# Editing a minibinder against a PARP alpha-helical domain-containing protein

The starting design is a 63-residue minibinder that lays its first and third helices across a mostly helical surface. Its target is a PARP alpha-helical domain-containing protein from Caldilineae, possibly just one domain of it.

Target: MTTLTLKSSRQQPLRPLIEAALENELRVLDAGIRRTEERLRAFEEKYTLSSDEFLRLVEQDALPETMETIEWLGELRLLERLREKANTLREIQFAN

Starting binder: MEERERLGLSYWFRISEELFDKLYSNPLYSGMSDDAFREVFKEYLRLLFSMSREEIEEILESL

In silico complex, binder last:
């Protein structure tokens, strides 16, 4: 569990400002996740492979090493991290 | 059509993870939009693809 204490010398309440910033960031993240999922679907359709099947073949070194298959790996990495970031931000709870 | 050393997609799976983590935590990139970061990450992958294993590892260590 991670806890942060935020302080400001200003009298304005911090919580509404931080909540609004988090909500905006989550909207941006969700849009990016959607675009990444669309790119992955295009790879899956082209190769007639699900991304799970693709990753199993990657572990076996059973697919051609091309810039395109490397880009597919990159999109999967990006999707994983965008989802992780979005989930982390969604789980934030304000103690006060 | 250029011939290059074949390192295997399992190697590239590990490289993409290390590259992502180093760029994502790097102060030069921490203020980027996700779209801009995506382009930087993809351009680095393209750059590394043109390199030898030794060069790839040197760049990753320098990040």
């Amino acid at each position: 569990m991670t806890t942060l204490t935020l302080k400001s010398s200003r009298q304005q309440p911090l919580r509404p400002l931080i909540e609004a910033a988090l909500e905006n960031e989550l909207r941006v993240l969700d849009a990016g996740i959607r675009r990444t999922e669309e790119r992955l679907r295009a790879f899956e359709e082209k190769y007639t492979l699900s991304s799970d099947e693709f990753l199993r073949l990657v572990e076996q070194d059973a697919l051609p090493e091309t810039m395109e298959t490397i880009e597919w790996l990159g999109e999967l990495r990006l999707l994983e991290r965008l989802r992780e970031k979005a989930n982390t931000l969604r789980e934030i709870q304000f103690a006060n | 059509m250029e011939e290059r050393e074949r390192l295997g997609l399992s190697y590239w799976f590990r490289i993409s993870e290390e590259l992502f983590d180093k760029l994502y935590s790097n102060p030069l990139y921490s203020g980027m939009s996700d779209d801009a970061f995506r382009e930087v990450f993809k351009e680095y992958l393209r750059l590394l693809f043109s390199m030898s294993r030794e060069e790839i590892e040197e760049i990753l260590e320098s990040l």

The binder's opening loop and the beginning of helix 1 meet the target loop bearing D61 and E65. Helix 1 continues past target R77 and R81, while helix 3 runs along target M67, E71, G74 and E75. All structures and binding changes here come from computation on predicted interfaces, not from measurement.

Each trial edits the reference, meaning the best binder so far, which is initially the starting design.

## Trial 1

Q: Binder E17 rests against target R77, and binder D21 forms a salt bridge with target R81. What follows from E to R at position 17 and D to Y at position 21?

A: Predicted affinity falls sharply, and no reliable pose emerges. Removing two acids and adding a positive charge probably suits these arginines poorly.

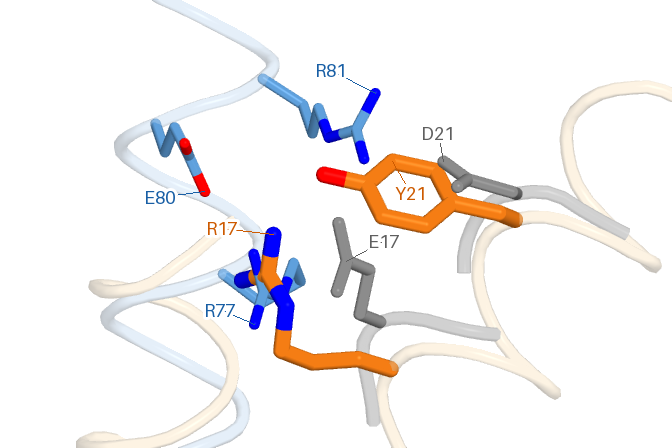
E to R at position 17 and D to Y at position 21, overlaid on the reference pose near target R77, E80 and R81, with old side chains gray, new ones orange and target residues blue. Throughout, dashed lines are the polar contacts of just the one model drawn; the text counts only contacts that most of the models share.

## Trial 2

Q: Binder L9 touches target V58, L63, E65 and T69, while binder F13 touches target L55, L73 and R77. How do L to A at position 9 and F to L at position 13 fare?

A: The variant ranks worse. A9 keeps its backbone hydrogen bond to target D61 but packs only against V58, and L13 meets target V58 and L73 without reaching L55 or R77. The smaller side chains probably leave this nonpolar patch underfilled.

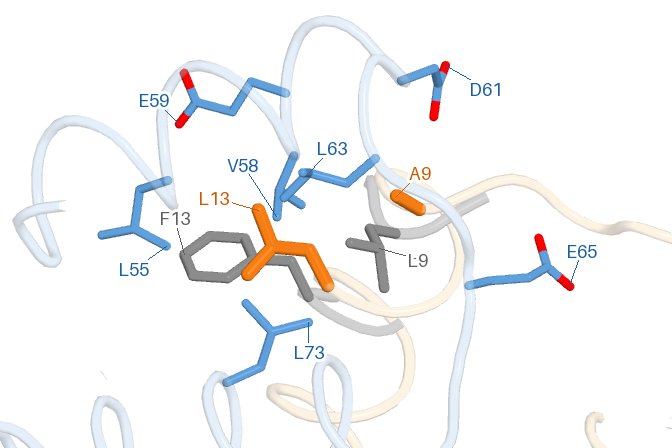
L to A at position 9 and F to L at position 13, beside target L55, V58, L63 and L73.

## Trial 3

Q: Binder W12 hydrogen-bonds to target E65 and touches I70, while binder F49 covers target T66, M67 and I70. What about W to F at position 12 and F to N at position 49?

A: Predicted affinity is about unchanged, so the reference stays. The binder shifts, with F12 contacting target E65 and N49 touching M67. Binder residues 7 to 9 lose their backbone hydrogen bonds to the target, but extra packing by binder F13 may compensate.

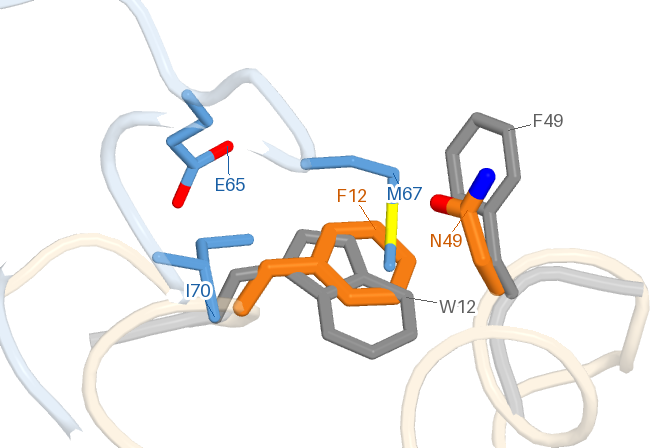
W to F at position 12 and F to N at position 49, with the old binder overlaid on the new pose near target E65, M67 and I70.

## Trial 4

Q: Binder R4 pairs with target E65, which also hydrogen-bonds to binder L7's backbone. Binder L9 nestles by target V58, and binder Y24 grazes target K85. What comes of R to L at position 4, L to Y at position 7, L to G at position 9 and Y to E at position 24?

A: The calculation strongly disfavors the set and finds no convincing placement. Glycine may remove packing and loosen helix 1, though no edit is isolated.

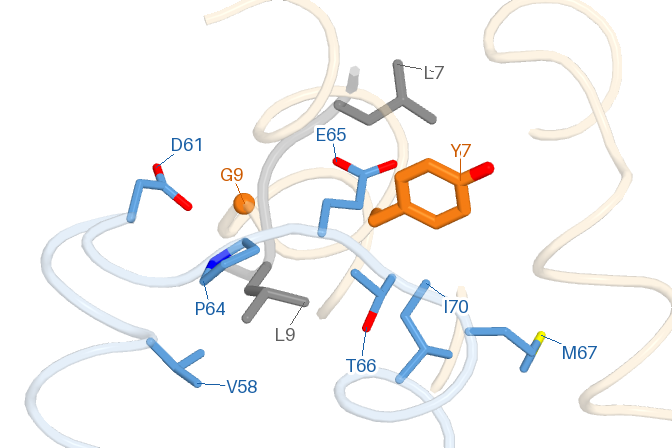
L to G at position 9 and L to Y at position 7, overlaid on the reference pose near target V58, D61 and E65.

## Trial 5

Q: Binder F13 spans target L55, L73 and R77, while binder L45 only brushes target M67, I70 and G74. What do F to S at position 13 and L to Y at position 45 do?

A: They are predicted to diminish binding. Y45 settles against target I70 and G74, but S13 reaches only L73, and binder K42 loses its salt bridge to target E75. Serine may be too short to cover the patch.

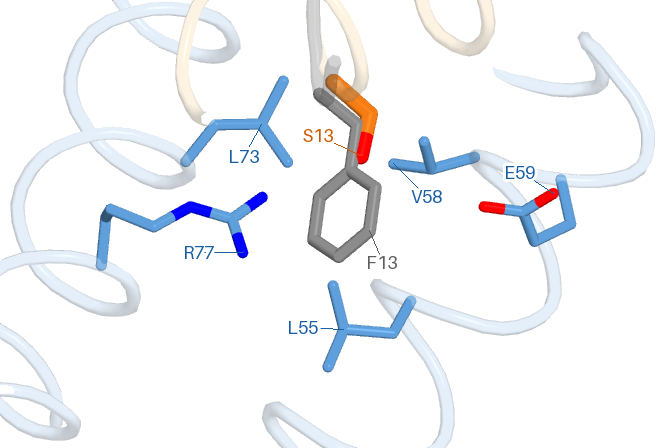
F to S at position 13, beside target L55, L73 and R77.

## Trial 6

Q: Binder E17 and D21 contact target R77 and R81, respectively. How do E to M at position 17 and D to K at position 21 rank?

A: The variant ranks far worse, with no dependable pose. As in trial 1, two acids disappear and a positive charge arrives, suggesting that these arginines prefer acidic partners.

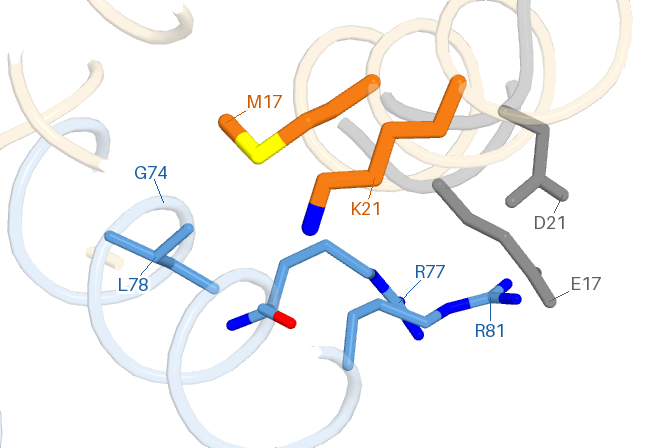
E to M at position 17 and D to K at position 21, overlaid on the reference pose near target R77, L78 and R81.

## Trial 7

Q: Binder G8 makes a backbone hydrogen bond to target E65, and binder F13 lies on target L55, L73 and R77. What follows from G to I at position 8 and F to I at position 13?

A: This is a much poorer predicted binder. I13 touches target V58 and L73, while I8 presses on target D61, which loses its hydrogen bonds to binder L9 and S10. Bulk at position 8 plausibly disrupts the fit against the target loop.

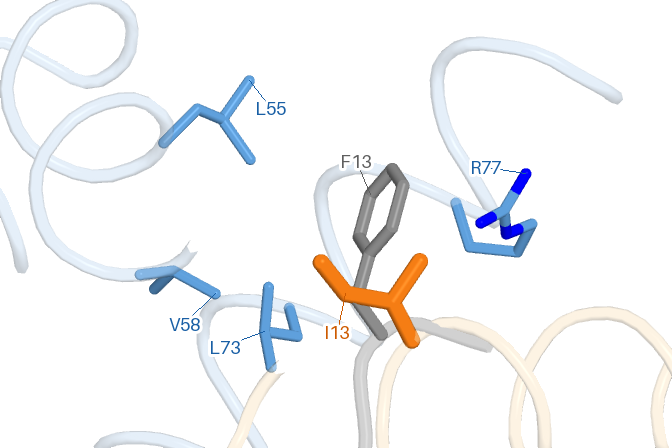
F to I at position 13, beside target L55, V58, L73 and R77.

## Trial 8

Q: Binder L9 fits among target V58, L63, E65 and T69, and binder W12 engages target E65 and I70. What happens with L to R at position 9 and W to N at position 12?

A: Predicted affinity falls steeply, and the binder's placement is uncertain. Polar replacements probably cannot supply the packing of these two hydrophobic residues, even with target acids nearby.

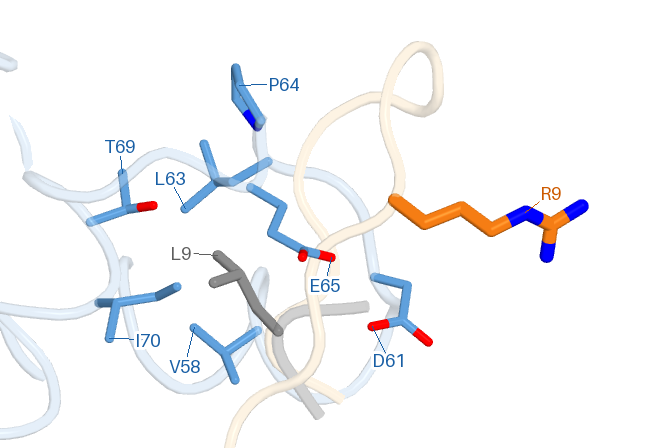
L to R at position 9, overlaid on the reference pose near target V58, L63, E65 and T69.

## Trial 9

Q: Binder S10 and W12 hydrogen-bond to target D61 and E65, respectively. Binder D34 touches target L82 near E25, and binder F49 covers target T66, M67 and I70. What about S to N at position 10, W to S at position 12, D to I at position 34 and F to L at position 49?

A: The combination is heavily disfavored by the calculation and yields no trustworthy pose. With trials 3 and 8, this suggests that position 12 needs an aromatic ring, although the other edits may contribute.

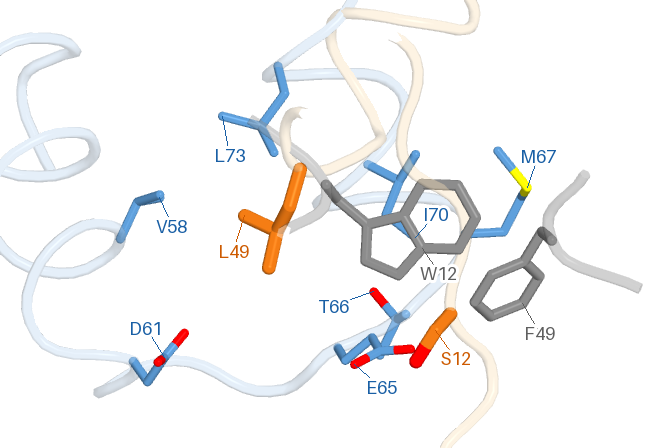
W to S at position 12 and F to L at position 49, overlaid on the reference pose near target E65, M67 and I70.

## Trial 10

Q: Binder E17 leans on target R77, while binder K42 pairs with target E75 near the positive R39. How do E to D at position 17 and K to F at position 42 fare?

A: Predicted affinity rises, and both edits enter the reference. Binder D17 and D21 gain salt bridges to target R77, which loses contact with binder F13 and F41. F42 lies across target E71, G74 and E75, where glycine probably leaves room for a ring. Either edit could account for the gain.

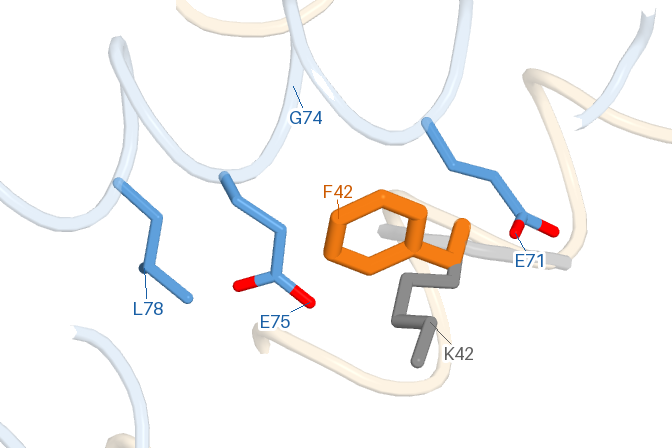
K to F at position 42, beside target E71, G74, E75 and L78.

## Trial 11

Q: Binder L7 makes a backbone hydrogen bond to target E65, while binder R46 touches target M67 and pairs with E71. What comes of L to M at position 7 and R to H at position 46?

A: The variant ranks about level and is not kept. M7 preserves the backbone bond, and H46 retains both target partners, with a hydrogen bond replacing the salt bridge. These similar contacts may explain the tolerance.

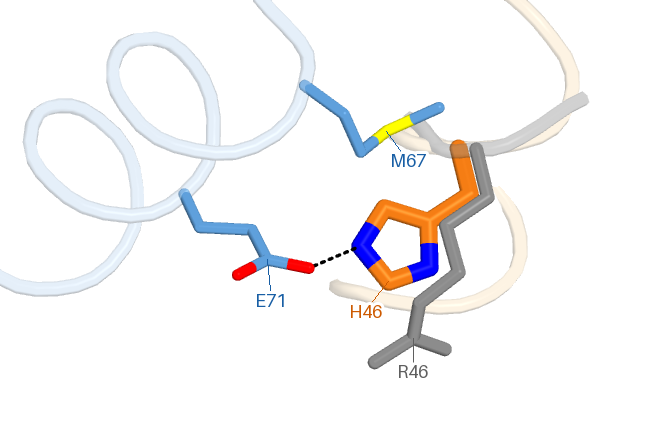
R to H at position 46, beside target M67 and E71.

## Trial 12

Q: Binder D21 pairs with target R77, and binder F42 covers target E71, G74 and E75. What do D to E at position 21 and F to D at position 42 do?

A: They are predicted to diminish binding greatly. E21 forms a salt bridge with target R81, while binder D17 loses its bridge to R77. D42 gives up the ring's packing and puts negative charge beside target E75, making it the likelier cause.

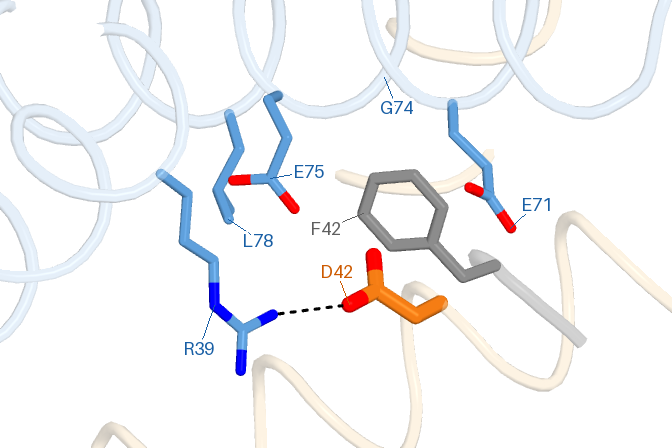
F to D at position 42, beside target R39, E71, G74 and E75.

## Trial 13

Q: Binder L9 contacts target V58, L63, E65 and T69, and binder F42 rests on target E71, G74 and E75. How do L to I at position 9 and F to H at position 42 compare?

A: The result is a poorer predicted binder. Yet I9 adds packing against target D61 and L73, and H42 keeps the ring's partners while hydrogen-bonding to E75. These contacts do not explain the decline, though binder D34 also loses a salt bridge to target K85.

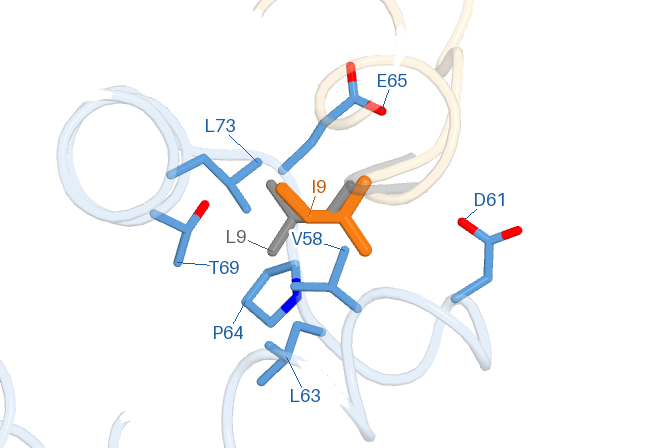
L to I at position 9, beside target V58, D61, L63 and L73.

## Trial 14

Q: Binder D34, R38 and R46 form salt bridges with target K85, E75 and E71, respectively, and binder F41 touches target G74. What follows from D to E at position 34, R to M at position 38, F to H at position 41 and R to H at position 46?

A: The design ranks far worse and cannot be placed reliably. Since H46 is tolerated in trial 11, suspicion falls on the other edits or on their combined effect along helix 3.

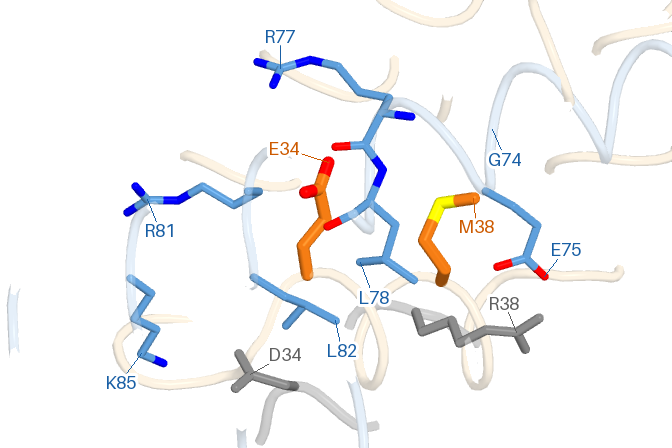
D to E at position 34 and R to M at position 38, overlaid on the reference pose near target E75, L78, L82 and K85.

## Trial 15

Q: Binder F13 now touches target L55 and L73, while binder F49 meets target T66, M67 and I70. What about F to K at position 13 and F to Y at position 49?

A: The pair is favored by the calculation and joins the reference. Both keep their partners, with K13 adding target V58 and Y49 adding E65, although binder D17 loses its salt bridge to target R77. Lysine's long carbon chain may substitute for the ring: it reaches L55, which leucine, serine and isoleucine miss. Neither edit is tested alone.

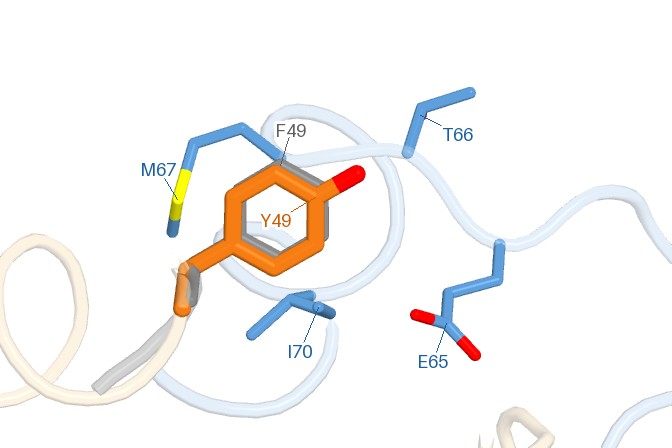
F to Y at position 49, beside target E65, T66, M67 and I70.

## Trial 16

Q: Binder R6 skims target E65, and binder Y11 has no lasting target contact. Binder F20 lies on target R77, L78 and R81, and binder D21 pairs with both arginines. What happens with R to D at position 6, Y to F at position 11, F to E at position 20 and D to E at position 21?

A: The edits are predicted to boost binding, and all four are carried forward. E20 and E21 each form salt bridges with both arginines, while binder Y24 gains packing on target K85, and binder F37 and F41 on target L78. F11 makes no steady contact, and D6 touches target E65 despite their like charges. Added charge pairing is a plausible but unisolated cause.

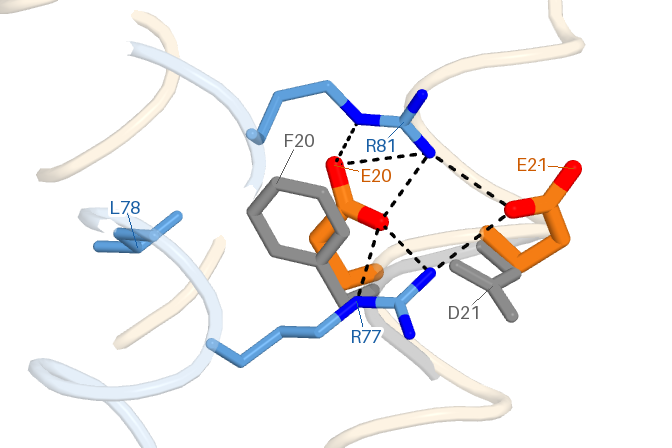
F to E at position 20 and D to E at position 21, beside target R77, L78 and R81.

## Trial 17

Q: Binder R4 now only grazes target E65, while binder R38 touches target R39 and L78 and pairs with E75. How do R to N at position 4 and R to L at position 38 fare?

A: Predicted affinity falls, so the reference stands. N4 has no stable target partner, L38 retains only L78, and binder Y24 loses its packing on target K85. The E75 salt bridge probably outweighs any repulsion from target R39.

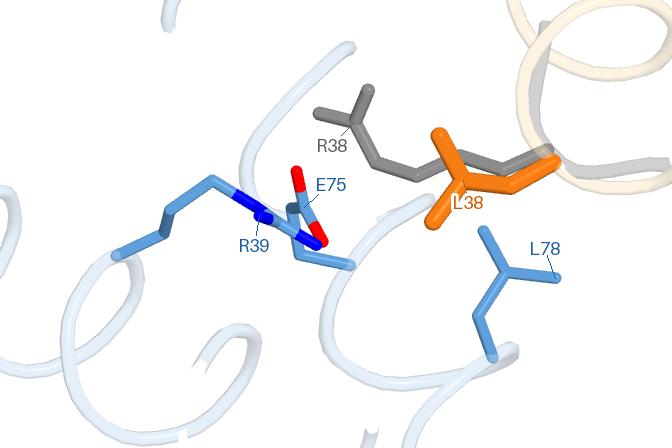
R to L at position 38, beside target R39, E75 and L78.

## The resulting design

The best design comes from trial 16 and includes the edits of trials 10 and 15. It ranks far better than the start, and its interface is confidently predicted.

Final binder: MEEREDLGLSFWKRISDELEEKLYSNPLYSGMSDDAFREVFFEYLRLLYSMSREEIEEILESL

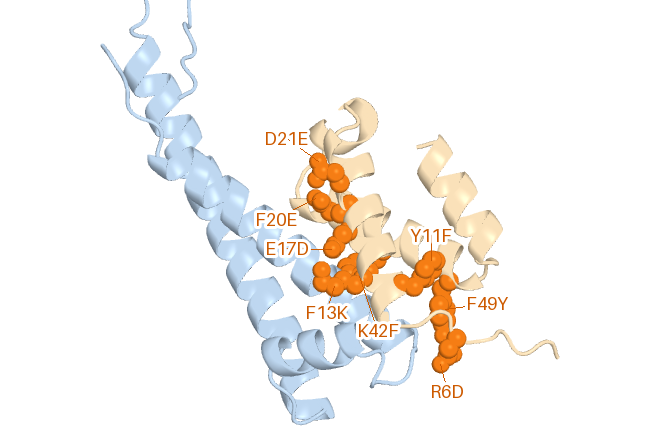
The whole final complex, with the target pale blue, the binder pale orange and side chains that differ from the start as orange spheres.

## What this target wants from a binder

Because every trial combines edits, preferences at single positions are inferences. Near the target's D61 to E65 loop, the predictions favor binder G8, L9 and S10 for close packing and hydrogen bonds, plus an aromatic ring at position 12. Position 13 appears to need enough length to reach target L55, as lysine and phenylalanine have. Acids at binder positions 17, 20 and 21 suit target R77 and R81.

Along helix 3, the predictions favor arginine at position 38 to pair with target E75, phenylalanine at 42 to cover target G74, and tyrosine at 49 against target M67 and I70. Binder positions 7 and 46 tolerate some change.

The calculation disfavors designs with bulk at position 8, tiny or charged residues at 9, small polar residues at 12, positive charge at 17 or 21, or an acid at 42. Extra contacts alone do not guarantee higher predicted affinity.